Designing a minibinder against a phage protein

A tryptophan in a helical stretch near the C-terminus marks one side of the site on our target, a phage protein or possibly one domain of it. Beside it lie largely nonpolar strands and a threonine-rich segment.

The target sequence is: MEIKVNEQTQRFYLAFDEWVQWVPAVGHGIKVGQYHFCAIPLSDSINVSEVTSGVKAISVPINLKVWMLTSTKEDTMRFLEKVGEHLKIIMEERGDFDELLKKQKKIAFERLGAMPPIENIDTDWIFEEESEVVH

The 68-residue starting minibinder is: QKEKDEGNVNYFKLALMVLSMLEKAEDLIDKNKDLSEETKKELKKALKKAAKEIVKKAKKELKELEKQ

Folding the sequences together gives this model.
């Protein structure tokens, strides 16, 4: 399986059991073979969800080591590649994952309706120093 | 050393989490039928300003710790 992390930040949508609507969030896409995941920061964890169903695949606790490995965007891209390798192992060990995702996608559609489109978003502005970066 | 690579504010936990909270807040604003489009635009602008200030404050605090 090929693993590819999208450096372009995107708006993704999550499905929670307690909610009756798609919940928007910002993160990076992770392609693992034919599957697409998104990595979304939550309070103390990284939520890794399958993008078509909004179903959480794994949760990565943000301890000190993970915090250091996600310090910069470049570090984060490398770290998310490792998350992709972990997802690959999980999917290879779990032969029914593809069918479970397809089932969950149908359930999510029936409960929440069509997921809004995933869109690229510009997030660089939040890191810019106003007067210090202007020439 | 690149400014983006120095890690003055944690990219994933702080910056993207703040951005995700902003997206959730903006979605709630958009769905509020009692707000005019002009009011929605003004609220979103204020939220973006607040998000940037949170990140700026976090960067300042990290720089102070590095000097100690």
């Amino acid at each position: 399986m090929e693993i590819k992390v999208n450096e372009q930040t995107q708006r993704f949508y999550l499905a929670f059991d307690e909610w009756v609507q798609w919940v928007p969030a910002v993160g990076h896409g992770i392609k693992v073979g034919q599957y697409h995941f998104c990595a979304i920061p939550l309070s103390d964890s990284i939520n890794v969800s399958e993008v078509t169903s909004g179903v959480k695949a794994i949760s990565v606790p943000i301890n000190l080591k993970v915090w250091m490995l996600t310090s910069t965007k470049e570090d984060t891209m490398r770290f998310l590649e490792k998350v992709g390798e972990h997802l690959k192992i999980i999917m290879e060990e779990r032969g029914d994952f593809d069918e479970l995702l397809k089932k969950q996608k149908k359930i999510a559609f029936e409960r929440l309706g069509a997921m809004p489109p995933i869109e690229n978003i510009d997030t660089d502005w939040i890191f810019e120093e106003e007067s210090e970066v202007v020439h | 050393q690149k400014e983006k690579d120095e890690g003055n504010v944690n990219y994933f936990k702080l910056a993207l989490m703040v951005l995700s909270m902003l997206e959730k807040a903006e979605d709630l604003i958009d769905k509020n039928k009692d707000l005019s489009e002009e009011t929605k635009k003004e609220l979103k602008k204020a939220l973006k300003k607040a998000a940037k200030e949170i990140v700026k404050k976090a960067k300042k605090e990290l720089k102070e710790l590095e000097k100690q």

That tryptophan, target W125, meets both binder helices. The first helix also runs across the target's strands, while the loop before it sets binder Y11 and F12 against the segment around target T70. All structures and outcomes here come from computation, and none has been checked at the bench. Every swap is in the binder and is judged against the current lead, the best design so far.

We begin with M17R in the first helix, where the methionine lies against target P41, L42 and S43. The swap is predicted to be beneficial and is carried forward. Arginine keeps P41 and L42 but leaves S43, and some contacts elsewhere lapse, so the contacts don't explain the gain.

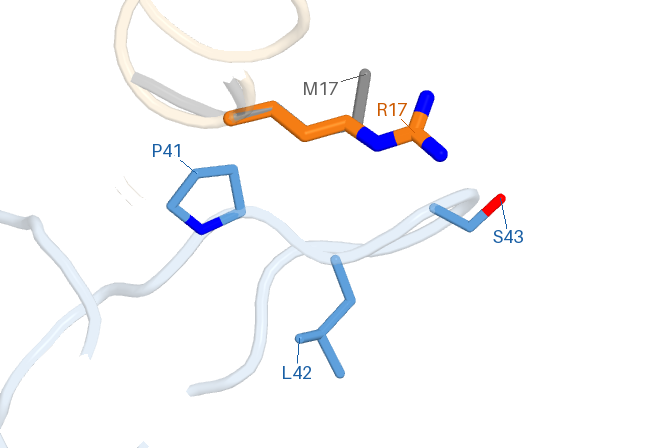
M17R beside target P41, L42 and S43, with the old side chain gray, the new one orange and target residues blue. The close-ups each come from a single predicted structure, whose polar contacts are dashed; some don't hold up in repeat predictions, and the text doesn't count them.

S20V, a turn further along, replaces a serine that sits against target A25 and hydrogen-bonds to the backbone of V26. By the model, this design is far less likely to bind, and it is dropped. It cannot be placed reliably on the target. Valine has no hydroxyl and adds a branch, so I suspect both a lost bond and crowding.

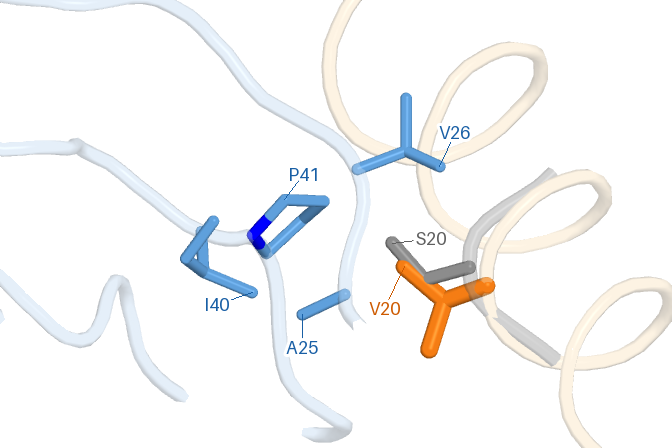
S20V with target A25, V26, I40 and P41.

R17V exchanges the arginine resting on target P41 and L42. This is expected to hurt, so arginine stays. Valine touches only P41, probably because it is too short to reach L42.

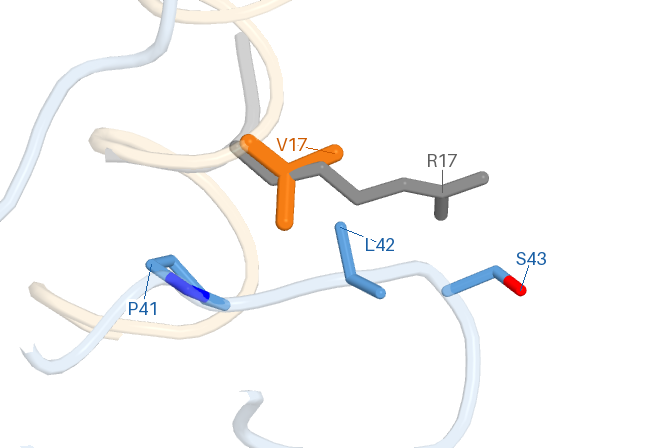
R17V next to target P41, L42 and S43.

In the second helix, V55W enlarges a valine that leans on target I126. The prediction is deleterious, and the current lead stands. Tryptophan reaches target F127 as well as I126, so the contacts offer no clear reason; perhaps the large ring fits awkwardly.

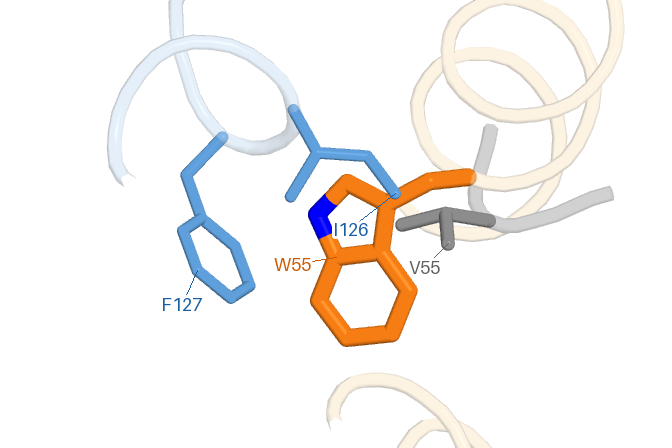
V55W alongside target I126 and F127.

S20Y returns to the serine that meets target A25 and the V26 backbone. It is expected to hurt badly and is discarded. No dependable binding arrangement emerges. Tyrosine has a hydroxyl, but at the far end of a bulky ring. Taken with valine, this suggests that the position needs a small hydrogen-bonding side chain.

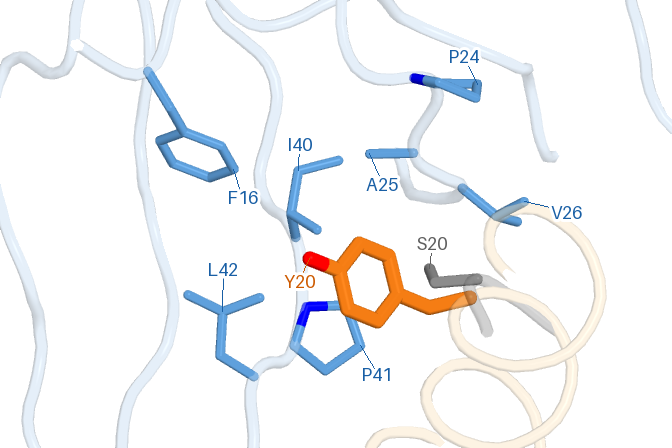
S20Y among target F16, P24, A25, V26, I40, P41 and L42.

The next round is Y11D/A15G/E23L/K52Q. Binder Y11 hydrogen-bonds to target H28, nestles among T72, K73, T76 and F127, and pairs its backbone with T70 and S71. Binder A15 touches target F127, E23 forms a salt bridge with target R11 while lying over P24 and V26, and K52 bonds to the backbone of target E128. The combination is predicted to be deleterious and is not kept. Aspartate retains only target F127, and glycine hardly makes contact, though leucine adds target I121 and glutamine finds W125 and I126. Losing the tyrosine's network or the salt bridge could be responsible, but this round cannot separate them.

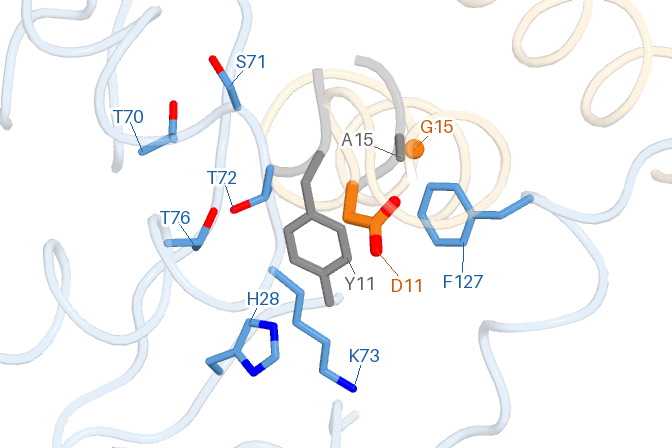
Y11D and A15G with target H28, T70 to K73, T76 and F127.

L19H/L22Q/K24R/K52E mostly alters the face toward the target's C-terminal stretch. Binder L19 sits among target V26, T123, W125 and I126, and L22 also meets W125. Binder K24 lies on target W19 and V23, and K52 bonds to the E128 backbone. The model makes this variant much less likely to bind, so it is set aside. Its placement is too uncertain to read contacts from. Polar replacements for the leucines may spoil a hydrophobic patch, and glutamate may be repelled by target E128 to E130, but no single swap can be blamed.

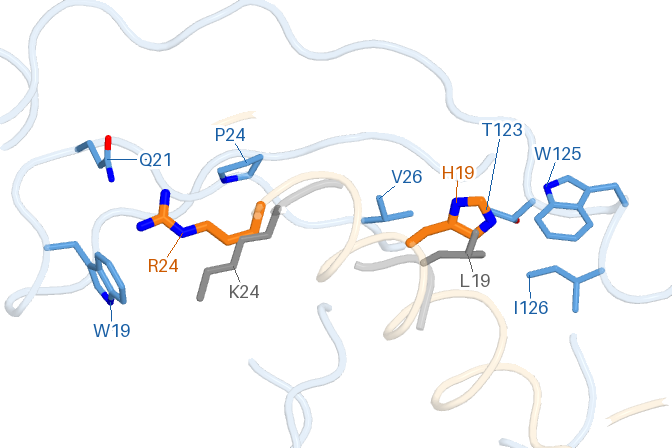
L19H and K24R near target W19, Q21, P24, V26, T123, W125 and I126.

E23L now comes alone, replacing the glutamate that pairs with target R11 and covers P24 and V26. It is expected to hurt, and glutamate remains. Leucine keeps those neighbors and adds target I121 but cannot form the salt bridge; the one between binder K59 and target E129 goes too. The added nonpolar contact apparently does not make up for the lost charge pairing.

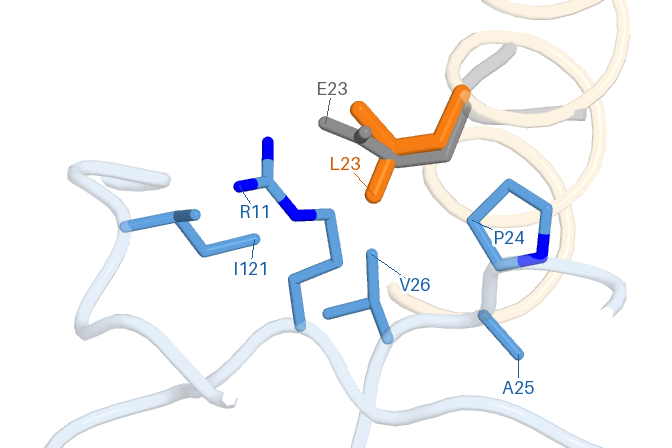
E23L with target R11, P24, A25, V26 and I121.

Y11F/R17I/E23P/K48R changes the tyrosine bonded to target H28, the arginine on target P41 and L42, the glutamate paired with target R11, and a second-helix lysine against target W125. Together the swaps are predicted to be strongly deleterious, and the current lead is unchanged. The model finds no convincing complex. Proline within a helix is a natural suspect, but the tyrosine hydroxyl and the long side chain at 17 disappear at the same time.

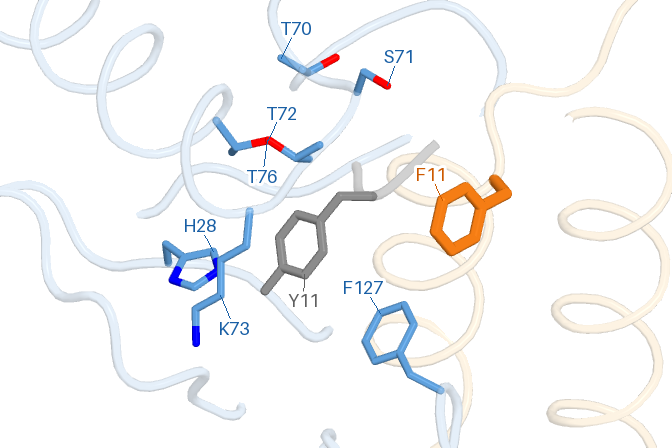
Y11F, with the variant laid onto the earlier design's pose, near target H28, T70 to K73, T76 and F127.

A51V enlarges a second-helix alanine that only grazes target I126. Binding becomes less likely, by the model, so alanine stays. Valine merely brushes target W125 and I126, and the contacts leave the loss unexplained.

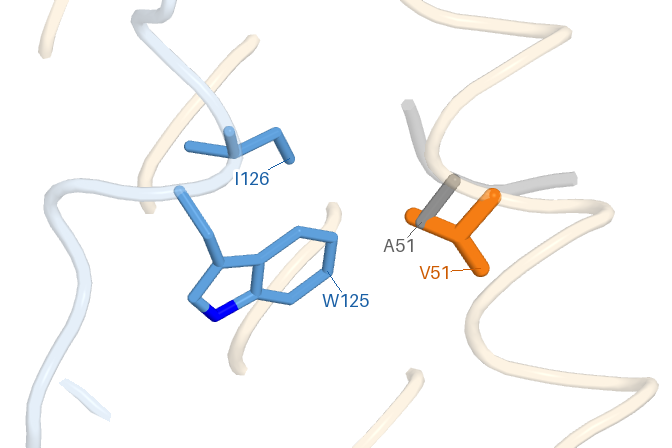
A51V beside target W125 and I126.

In E23D/K24T/K31G/V55T, every replacement is shorter or more polar. Beforehand, binder E23 pairs with target R11, K24 lies on target W19 and V23, K31 hydrogen-bonds to target Q21, and V55 touches target I126. The set is expected to hurt a great deal and is dropped. There is no trustworthy pose to inspect. Shorter reach and poorer helix-forming residues may both contribute.

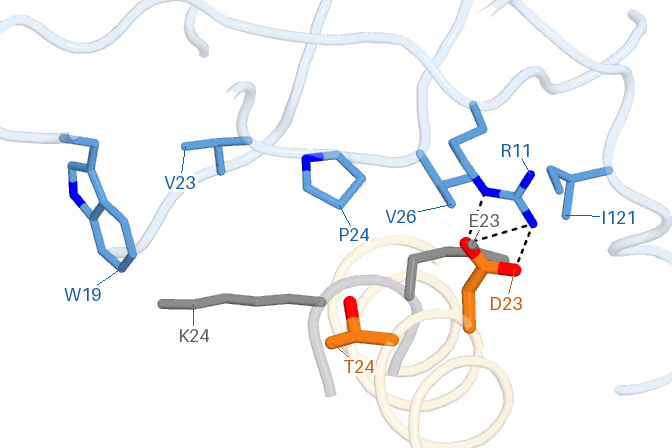
E23D and K24T with target R11, W19, V23, P24, V26 and I121.

F12M takes us back to the binder loop, where phenylalanine sits in a pocket of target A39, I40, P41, I46, T70 and T76. The model rates this design more likely to bind, and it becomes the current lead. Methionine keeps only P41, I46 and T70, including the backbone bond to T70. Elsewhere, new contacts include binder L28 against target W19. A flexible side chain may let the whole binder settle better, even though it touches less of the pocket.

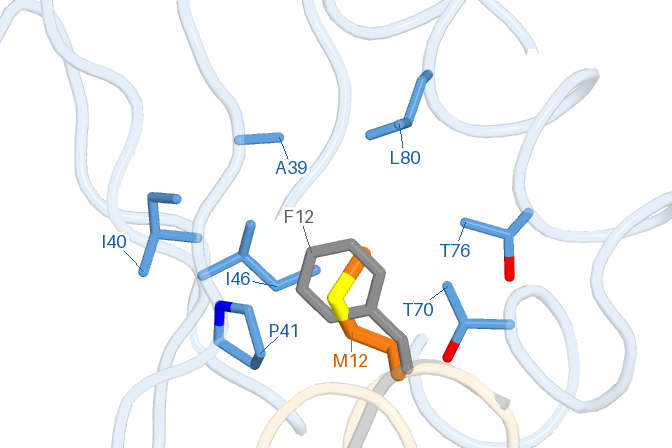
F12M among target A39, I40, P41, I46, T70, T76 and L80.

Next is K2S/E6L/K13S/K48R. In the binder loop, K2 and E6 have no lasting contact with the target, while K13 bonds to the backbone of target S43, pairs with D44 and lies against I62 and W67. Binder K48 rests on target W125. The swaps are expected to help, and all are carried forward. S13 trades the lysine's contacts for a hydrogen bond to target W67, R48 stays on W125, and S2 and L6 remain free of steady contact. Binder M12 also picks up target A39. The new bond may matter, but the credit belongs to the group.

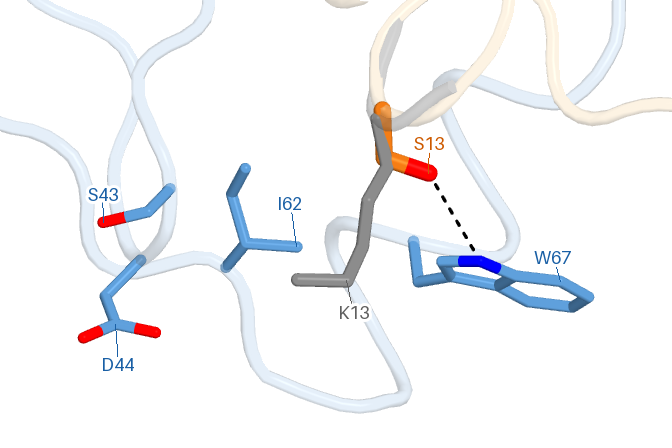
K13S with target S43, D44, I62 and W67.

D5L replaces a loop aspartate that touches target T72. It is predicted to be neutral and is not adopted. Leucine makes no persistent contact, which suggests that the touch on T72 is worth little.

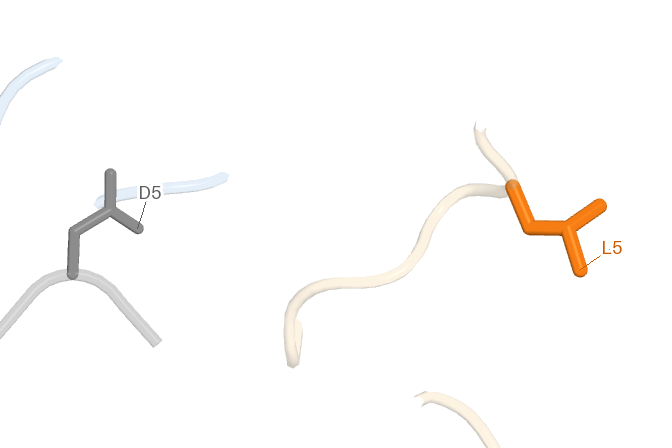
D5L, with the old binder laid onto the new pose and no target residue close enough to draw.

E23D, on its own, shortens the glutamate spanning target R11, P24 and V26. The change is predicted to be deleterious, so glutamate is retained. Aspartate keeps the salt bridge and V26 but loses P24. Read alongside leucine, this suggests that both charge and length count, although aspartate's weaker helix preference could also contribute.

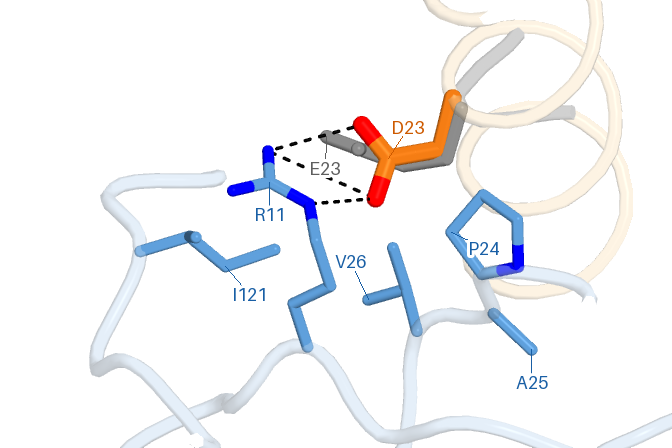
E23D near target R11, P24, A25, V26 and I121.

A15F puts a ring on the first-helix alanine that touches target F127. The design is about as likely to bind as before, by the model, and the current lead stays. Phenylalanine adds target T123 and I126, but binder L19 loses target W125 and I126, and binder Y11 loses target F127. The ring seems to gain surface largely at its neighbors' expense.

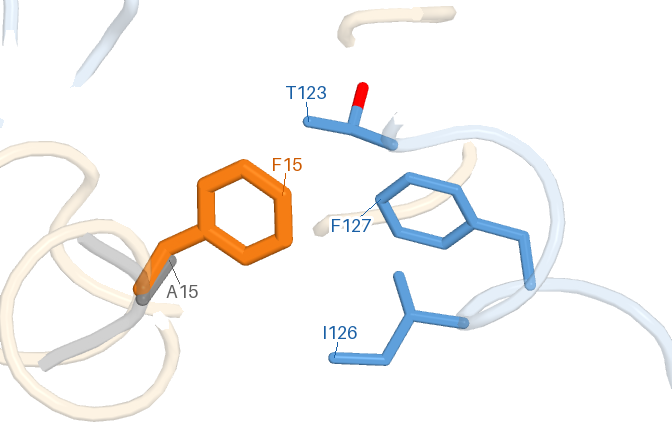
A15F against target T123, I126 and F127.

The best design overall carries K2S/E6L/F12M/K13S/M17R/K48R. By the model, it is far more likely to bind than the start, and its interface is predicted with confidence.

Its sequence is: QSEKDLGNVNYMSLALRVLSMLEKAEDLIDKNKDLSEETKKELKKALRKAAKEIVKKAKKELKELEKQ

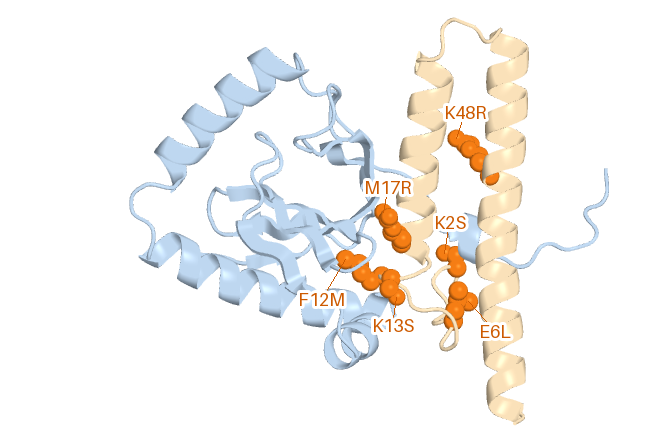
The whole final complex, with the target pale blue, the binder pale orange and side chains that differ from the start as orange spheres.

The predictions favor a binder whose first helix lies close against the target's strands. The clearest preference is for serine at binder position 20, bonded to the backbone of target V26. Glutamate suits position 23, reaching both target R11 and P24, and arginine suits 17, over target P41 and L42. In the loop, methionine is preferred to phenylalanine at 12. The best design also has Y11 bonded to target H28, S13 bonded to target W67, and L19, L22 and R48 around target W125, though these positions were only ever changed in groups. The predictions argue against bulk at 20, an uncharged or shortened side chain at 23, valine at 17, and larger residues at 51 and 55, where alanine and valine appear to be enough beside target I126.